User: On this target, a BTB domain-containing protein from the grass subfamily Pooideae, my eye goes to an aspartate where a loop meets a helix: a negative charge with greasy side chains close by. I want to follow changes to a nanobody aimed at that patch.
Target sequence: MDAEVFKTLLQFIYTDSLPLVEEATTAEKLLFAADRYRLDKLKLACEEALCRHVSMDSVVVTLVLAERHSCPVLRGACMRFLSSPGNLEAVVASDGFDLLKTGSPSALLQLVVNKVMRQEQ
Starting nanobody: QVQLQESGGGLVQAGGSLRLSCAASGTRISYRSMGWYRQAPGKQREWVAGIEALGITDYADFVKGRFTISRDNAKNTVFLQMNSLKPEDTAVYYCNRVRWRRREPYGPWGKGTQVTVSS

A model of the two together, with the target as the first chain:
């Protein structure tokens, strides 16, 4: 475990104070630790921090991680981002498509179905 | 614009070790699958090793446990630790982003780093 992440975990456990998590890499590592040790408040804080970093560049990796670690708030943010006009198409045209197909195939299917259903309305 | 800078090559005797680095800018490697390729004189570029965006690794058969790919996402850098080097490993080594399932590179190349293994 990363020493900085471990220090932050201990600080949260002893103080019940949520850390300030600004960087996506730090938030990601802390999310994994919080999920592993079932620290639900910390996990949610990390999800919220990662939501602020959802972008075209990060969205596929973030979505796969959210499903892997059962992060519904973060998953929802990723799904809303991909539902914005043009974003799913850009991901499909990018290197992210292979990761989306293998890492979150059910999310990809849901996005395609939702897009088709919106066009019918 | 994506830029890739390979380093760490050099001249080494057979059996020796080198550690290659690939510093990236204009892309975040934590969101990418990354790989190493090599090209010997008169030959086509070939796959050496890769690391998938979420950490799965893949190696060409000729590596046979001698090389290890790793990454430091905070430094936006990919590494290739090369041990037990052989003269046939002599090549220019390149990193790139990878379309994982086909081991296909995409985007611009860096200048590469020369690895020369003497008998």
């Amino acid at each position: 475990m990363d020493a900085e992440v471990f220090k932050t975990l201990l600080q949260f456990i002893y103080t019940d104070s949520l850390p300030l998590v600004e960087e996506a890499t730090t938030a990601e590592k802390l999310l994994f630790a919080a999920d592993r040790y079932r620290l639900d408040k910390l996990k949610l804080a990390c999800e919220e921090a990662l939501c602020r970093h959802v972008s075209m560049d990060s969205v596929v990796v973030t979505l796969v991680l959210a499903e892997r670690h059962s992060c519904p708030v973060l998953r929802g943010a990723c799904m809303r981002f991909l539902s914005s006009p043009g974003n799913l198409e850009a991901v499909v045209a990018s290197d992210g498509f292979d990761l989306l197909k293998t890492g979150s195939p059910s999310a990809l299917l849901q996005l395609v179905v939702n897009k088709v259903m919106r066009q019918e309305q | 614009q994506v830029q890739l800078q390979e380093s760490g090559g050099g001249l080494v005797q057979a059996g020796g070790s080198l550690r290659l680095s690939c510093a990236a800018s204009g892309t975040r490697i934590s969101y990418r699958s990354m790989g190493w390729y090599r090209q010997a004189p008169g030959k086509q570029r070939e796959w050496v090793a890769g690391i998938e965006a979420l950490g799965i690794t893949d190696y060409a058969d000729f590596v046979k446990g001698r090389f290890t790919i790793s990454r430091d996402n905070a430094k936006n850098t990919v590494f290739l630790q090369m041990n037990s080097l052989k003269p046939e490993d002599t090549a220019v080594y390149y990193c790139n982003r990878v379309r994982w399932r086909r081991r296909e590179p995409y985007g611009p190349w860096g200048k590469g780093t020369q690895v020369t293994v003497s008998s």
The aspartate is D95. How far can I trust what you tell me?

Model: Treat it all as prediction. The structures are computed, and so are the verdicts on binding, which reflect how good the interface looks to a model, with no experiment behind them. Residues are numbered sequentially along each chain. A replacement is kept only if it is predicted to improve on the current lead, which for now is your starting nanobody.

User: I'm planning to introduce S30R. S30 is in the binder's CDR1, and the starting model doesn't place it reliably, so I can't name a contact. What happens to binding?

Model: Binding is predicted to increase, so R30 joins the current lead. The new side chain is modelled in a salt bridge with the target's E28. Charge is the likely reason: arginine is positive, E28 is negative, and serine is neutral.

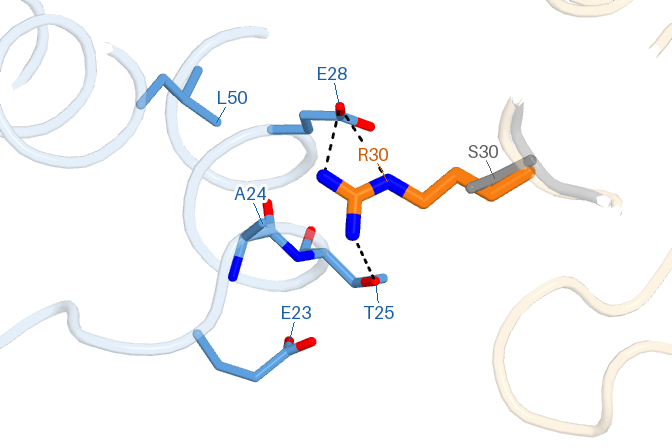
S30R beside target residues E28, A24 and T25, with the old side chain gray, the new one orange and the target blue. Here and below, any dashes link polar atoms that lie close in one sampled model; a bond that most other predictions lack is treated as absent in the text.

User: Would R30E be a gain or a loss for binding to the target? It reverses the charge on the CDR1 residue that now pairs with E28.

Model: A loss, by prediction, so the current lead keeps R30. The mutant's E30 has no dependable placement. Two negative side chains should repel each other, which probably explains why glutamate doesn't suit a spot facing E28.

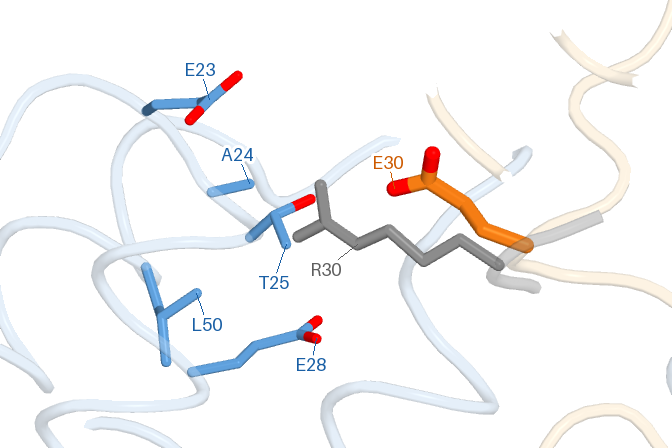
R30E in CDR1, shown with target residues E28, A24 and T25.

User: Categorise R32H: affinity-enhancing, affinity-reducing or affinity-neutral. R32, also in CDR1, forms salt bridges with the target's D57 and D95.

Model: Affinity-reducing, as modelled; R32 stays. H32 can't be placed with confidence, so no contact of its own can be quoted. Histidine usually carries less positive charge than arginine, which may weaken its pull on two acids in this version of the interface.

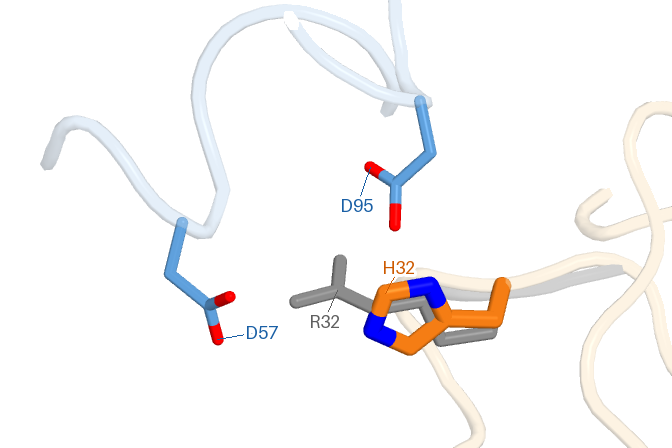
R32H laid onto the earlier design's pose, near target residues D57 and D95.

User: How's binding affected by L54R? L54 is in CDR2 and rests against the target's V64 and R68.

Model: Negatively, and the predicted drop is large. L54 remains in the current lead. R54 has no reliable position in the model. The likely problem is that a greasy side chain gives way to a positive one close to R68, which is itself positive.

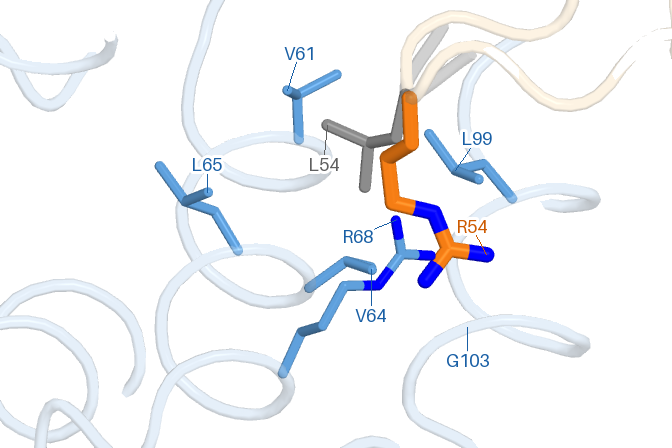
L54R laid onto the earlier design's pose, near target residues V64, R68 and V61.

User: I'm planning to introduce R32P+Y106G. R32 holds the salt bridges to D57 and D95, while Y106, in CDR3, lies against D95. What happens to binding?

Model: Binding is predicted to decrease, by a wide margin, and neither replacement is kept. The model settles on no trustworthy contacts for P32 or G106. Proline has no charge to offer the acids and glycine has no side chain to lay against D95, so both changes may hurt, but this mutant can't apportion the blame.

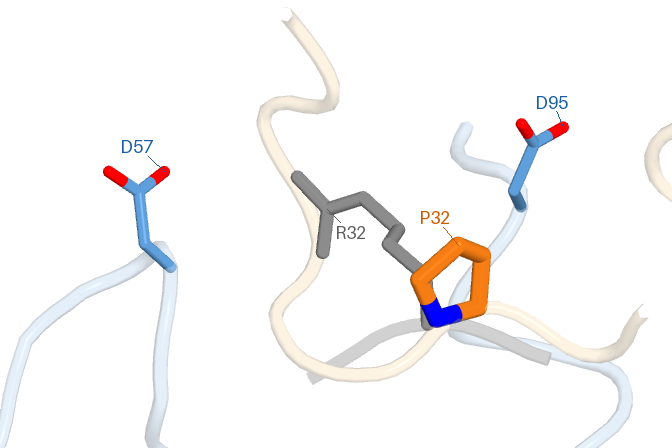
R32P, one of the two replacements, near target residues D57 and D95.

User: Would R30K be a gain or a loss? It keeps the positive charge in CDR1 opposite E28, where R30 has its salt bridge.

Model: A loss, in the model's estimate, so R30 stays. K30 isn't placed firmly enough to credit it with a contact. Positive charge alone therefore doesn't seem to be enough. Arginine's broader head group can form more hydrogen bonds than lysine's, which is a possible reason.

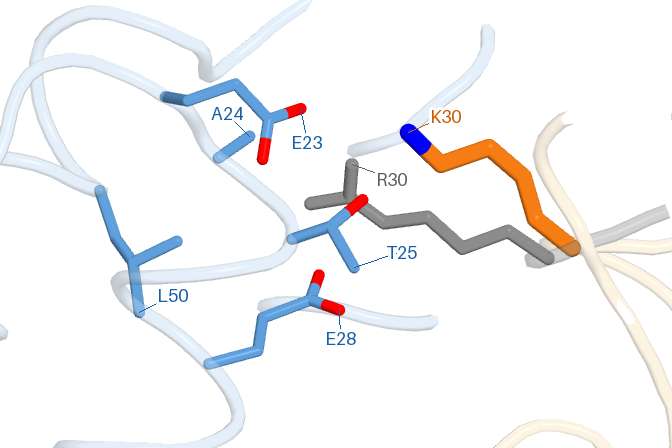
R30K in CDR1, shown with target residues E28, A24 and T25.

User: Categorise L54F+R101V. In CDR2, L54 touches V64 and R68; in CDR3, R101 lies against the target's T102.

Model: Strongly affinity-enhancing, by prediction, and both replacements enter the current lead. F54 now reaches V61, V64, L65 and R68, while V101 has only a slight touch on T102. Elsewhere, R99's side chain hydrogen-bonds to the backbone of A93, W100's backbone hydrogen-bonds to D98, and Y106 rests on S94. Phenylalanine's larger greasy surface probably helps among the valines and L65, though the two replacements came together and their shares can't be separated.

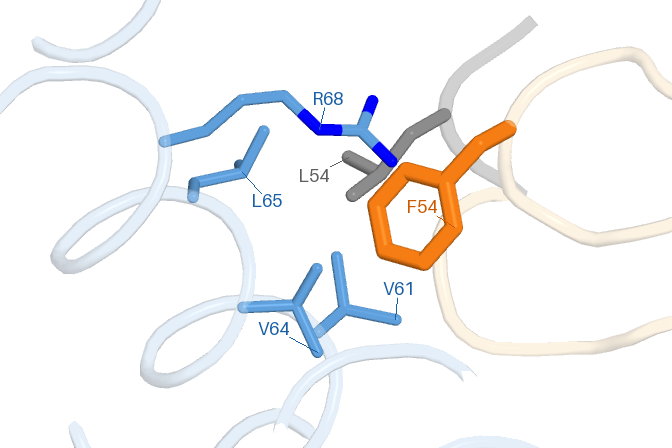
L54F, one of the two replacements, with target residues V61, V64, L65 and R68.

User: How's binding affected by E52R? E52 is in CDR2, where it leans on the target's L99.

Model: Negatively, with a large predicted fall, so E52 stays. R52 has no confident placement, and the contact with L99 can't be counted on. One contact with a leucine doesn't explain a drop of that size.

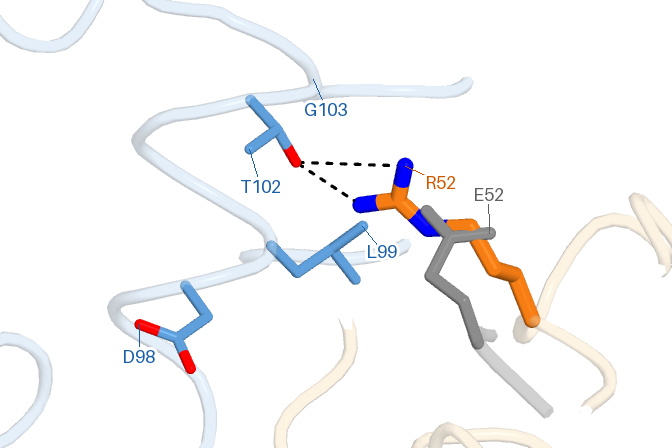
E52R in CDR2, near target residues L99, D98 and T102.

User: I'm planning to introduce V101K. V101, in CDR3, makes only a glancing contact with T102. What happens to binding?

Model: Binding is predicted to decrease, and V101 is retained. K101 finds no lasting partner on the target. Around it, R32 and R99 lose their packing against D95, and W100 loses its backbone hydrogen bond to D98. There are gains too: R30 packs against E28 and Y106 hydrogen-bonds to D95. A long, charged lysine with nothing to pair with is probably a poorer fit here than a small, greasy valine.

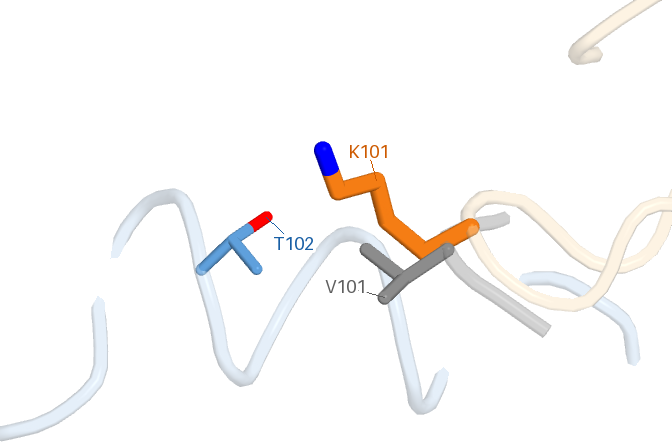
V101K in CDR3, near target residue T102.

User: Would R99Y be a gain or a loss? R99, in CDR3, hydrogen-bonds through its side chain to the backbone of A93 and also packs against D95.

Model: A loss, and a large one by prediction, so R99 stays. Y99 lies against S94 and D95 but no longer has the hydrogen bond to A93. Y106 gains a hydrogen bond to D95 and leaves S94, R32 comes away from D95, and F54 from L65. The likeliest cause is the missing positive charge beside an acid.

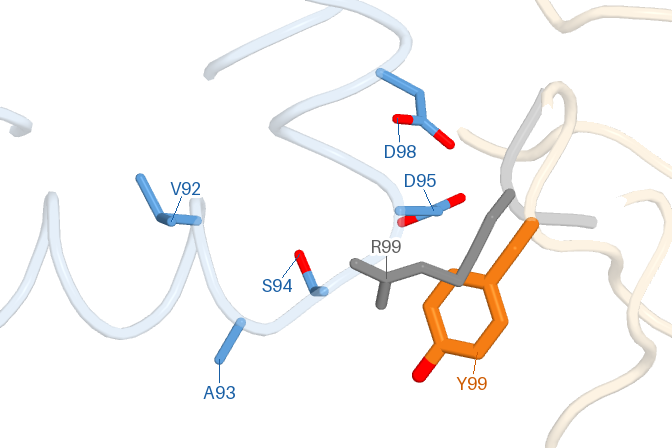
R99Y in CDR3, near target residues A93, S94 and D95.

User: Categorise R32H on the present current lead, which has F54 and V101. R32 forms salt bridges with D57 and D95 and packs against D95.

Model: Strongly affinity-enhancing, as predicted here, so H32 replaces R32 in the current lead. H32 hydrogen-bonds to both D57 and D95. Histidine is smaller than arginine yet polar enough to serve both acids. That shows how it can fit, but not why the same replacement was predicted to hurt before F54 and V101 were in place. The verdict seems to depend on the surroundings.

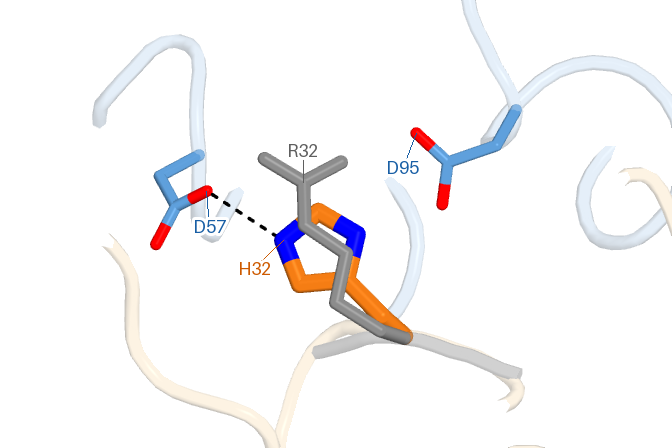
R32H in the later design, near target residues D57 and D95.

User: How's binding affected by R99Y now that H32 is in place? R99 still hydrogen-bonds to the backbone of A93 and packs against D95.

Model: Negatively, again with a large predicted drop, and R99 remains. This time Y99 keeps the hydrogen bond to A93, lies against S94 and D95, and H32 also packs on D95. Since the contacts look well preserved, they don't account for the result. The lost positive charge near D95 is still a reasonable inference.

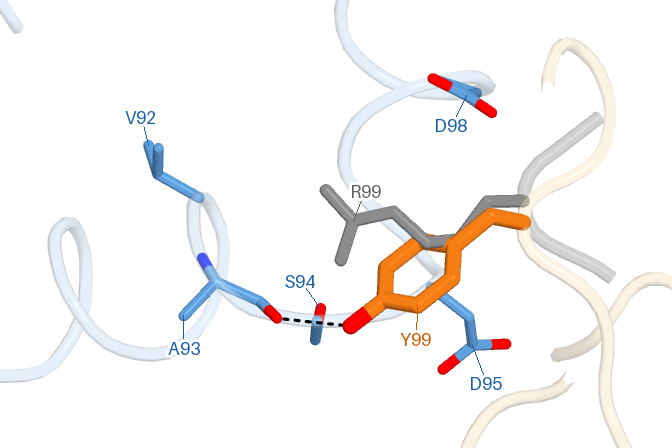
R99Y in the design carrying H32, near target residues A93, S94 and D95.

User: I'm planning to introduce E52R in this newer current lead as well. E52 still sits in CDR2 against L99. What happens to binding?

Model: Binding is predicted to decrease sharply, and E52 is kept. As before, R52 has no dependable placement. The preference for glutamate over arginine holds in both versions, but the contact with L99 doesn't reveal why.

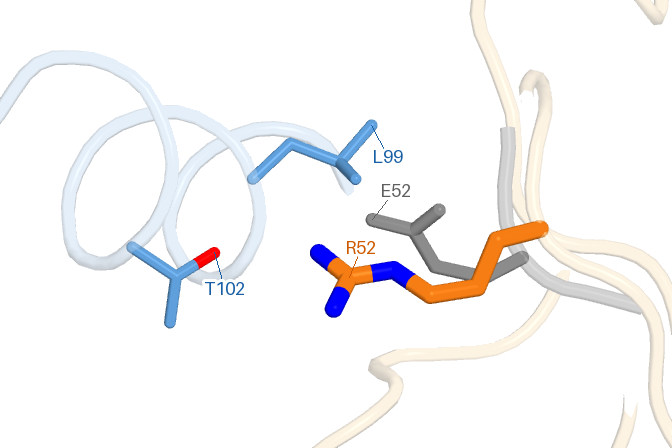
E52R laid onto the earlier design's pose, near target residues L99 and T102.

User: Would I56D+R99Y be a gain or a loss? I56, in CDR2, has no steady contact with the target, while R99 bonds to A93's backbone and packs on D95.

Model: A loss, predicted to be large, so neither replacement is adopted. D56 finds no steady contact either. Y99 keeps the hydrogen bond to A93 and lies against S94 and D95. R99Y alone already gave a large predicted loss, so it may account for much of this one; what I56D adds is unclear.

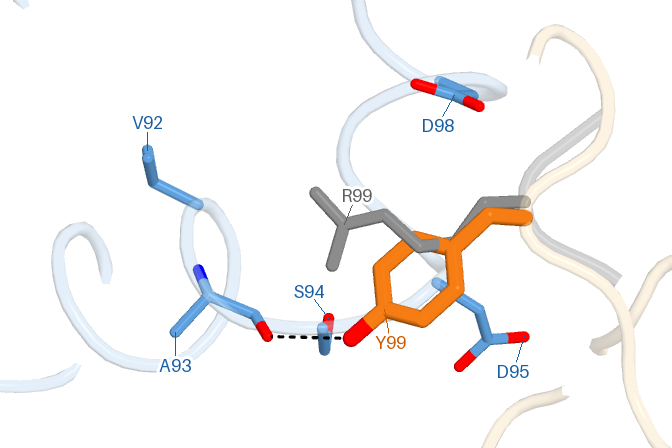
R99Y, one of the two replacements, near target residues A93, S94 and D95.

User: Categorise V98I. V98 is at the CDR3 end nearer the framework and only grazes D95.

Model: Affinity-neutral, by prediction; the current lead keeps V98. I98 grazes D95 in much the same way. Isoleucine is just slightly larger than valine and equally greasy, so a small effect is plausible where so little touches the target.

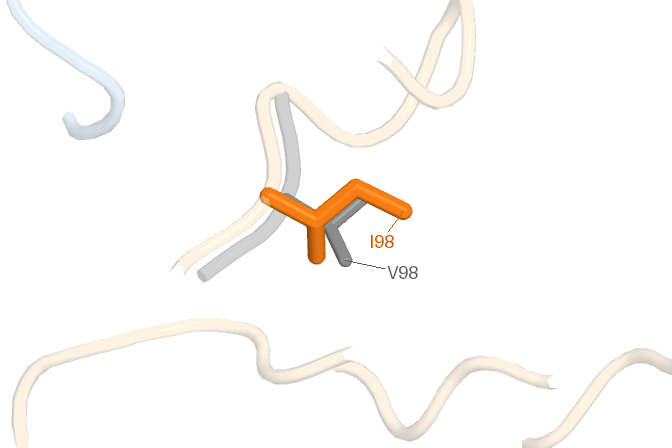
V98I in CDR3, where no target residue is close enough to be drawn.

User: How's binding affected by Y31F+S33N? Both are in CDR1: Y31 packs against D57, S58 and V61, and S33 lightly touches L99.

Model: Negatively, with a large predicted fall, so Y31 and S33 stay. Neither F31 nor N33 is placed reliably. Phenylalanine lacks tyrosine's polar hydroxyl, and asparagine is bulkier than serine. Either could matter, and the pair can't be untangled.

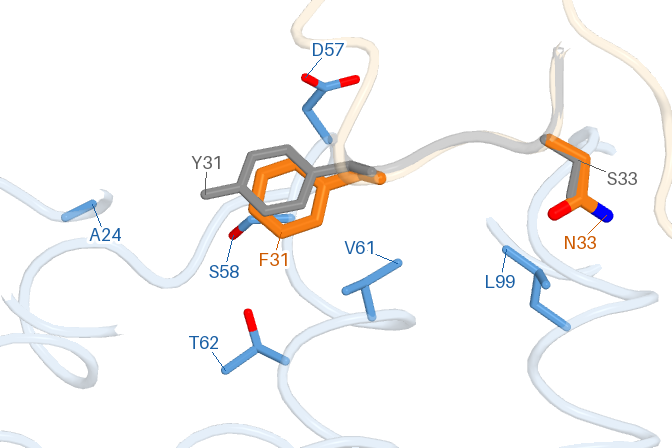
Y31F+S33N laid onto the earlier design's pose, near target residues D57, S58, V61 and L99.

User: Which design comes out on top, then?

Model: The current lead, the starting nanobody with S30R+R32H+L54F+R101V, is predicted to be far better than the start.
Final sequence: QVQLQESGGGLVQAGGSLRLSCAASGTRIRYHSMGWYRQAPGKQREWVAGIEAFGITDYADFVKGRFTISRDNAKNTVFLQMNSLKPEDTAVYYCNRVRWVRREPYGPWGKGTQVTVSS

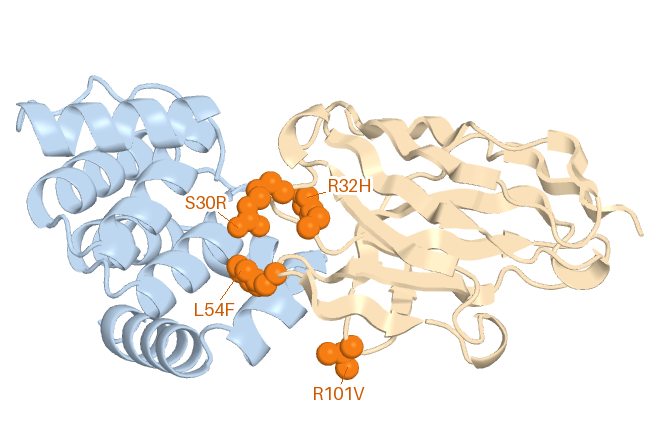
The whole final complex, with the target pale blue, the binder pale orange and the side chains that differ from the start as orange spheres.

User: So what does this target want from a binder?

Model: The predictions favor a binder that answers its acids and covers its greasy helix. In CDR1, they favor arginine at 30, facing E28, over serine, lysine or glutamate. At 32, histidine is favored once F54 and V101 are present, whereas arginine was favored before; both can engage D57 and D95. Y31 covers D57, S58 and V61 and is best left alone, though it was tested only alongside S33.

In CDR2, a large greasy side chain at 54 suits V61, V64, L65, R68 and L99. Arginine there is predicted to be costly, while phenylalanine's benefit arrived together with V101. Keep E52, which arginine couldn't replace in either version.

In CDR3, keep R99: tyrosine is predicted to be much worse, even when the hydrogen bond to A93 survives. Valine at 101 is favored over lysine; its backbone, like W100's, hydrogen-bonds to D98. Y106 packs on S94 and D95, but its own worth was never isolated. Above all, avoid judging a position by charge or contacts alone, because R30K and R99Y both look reasonable on paper and are still predicted to lose.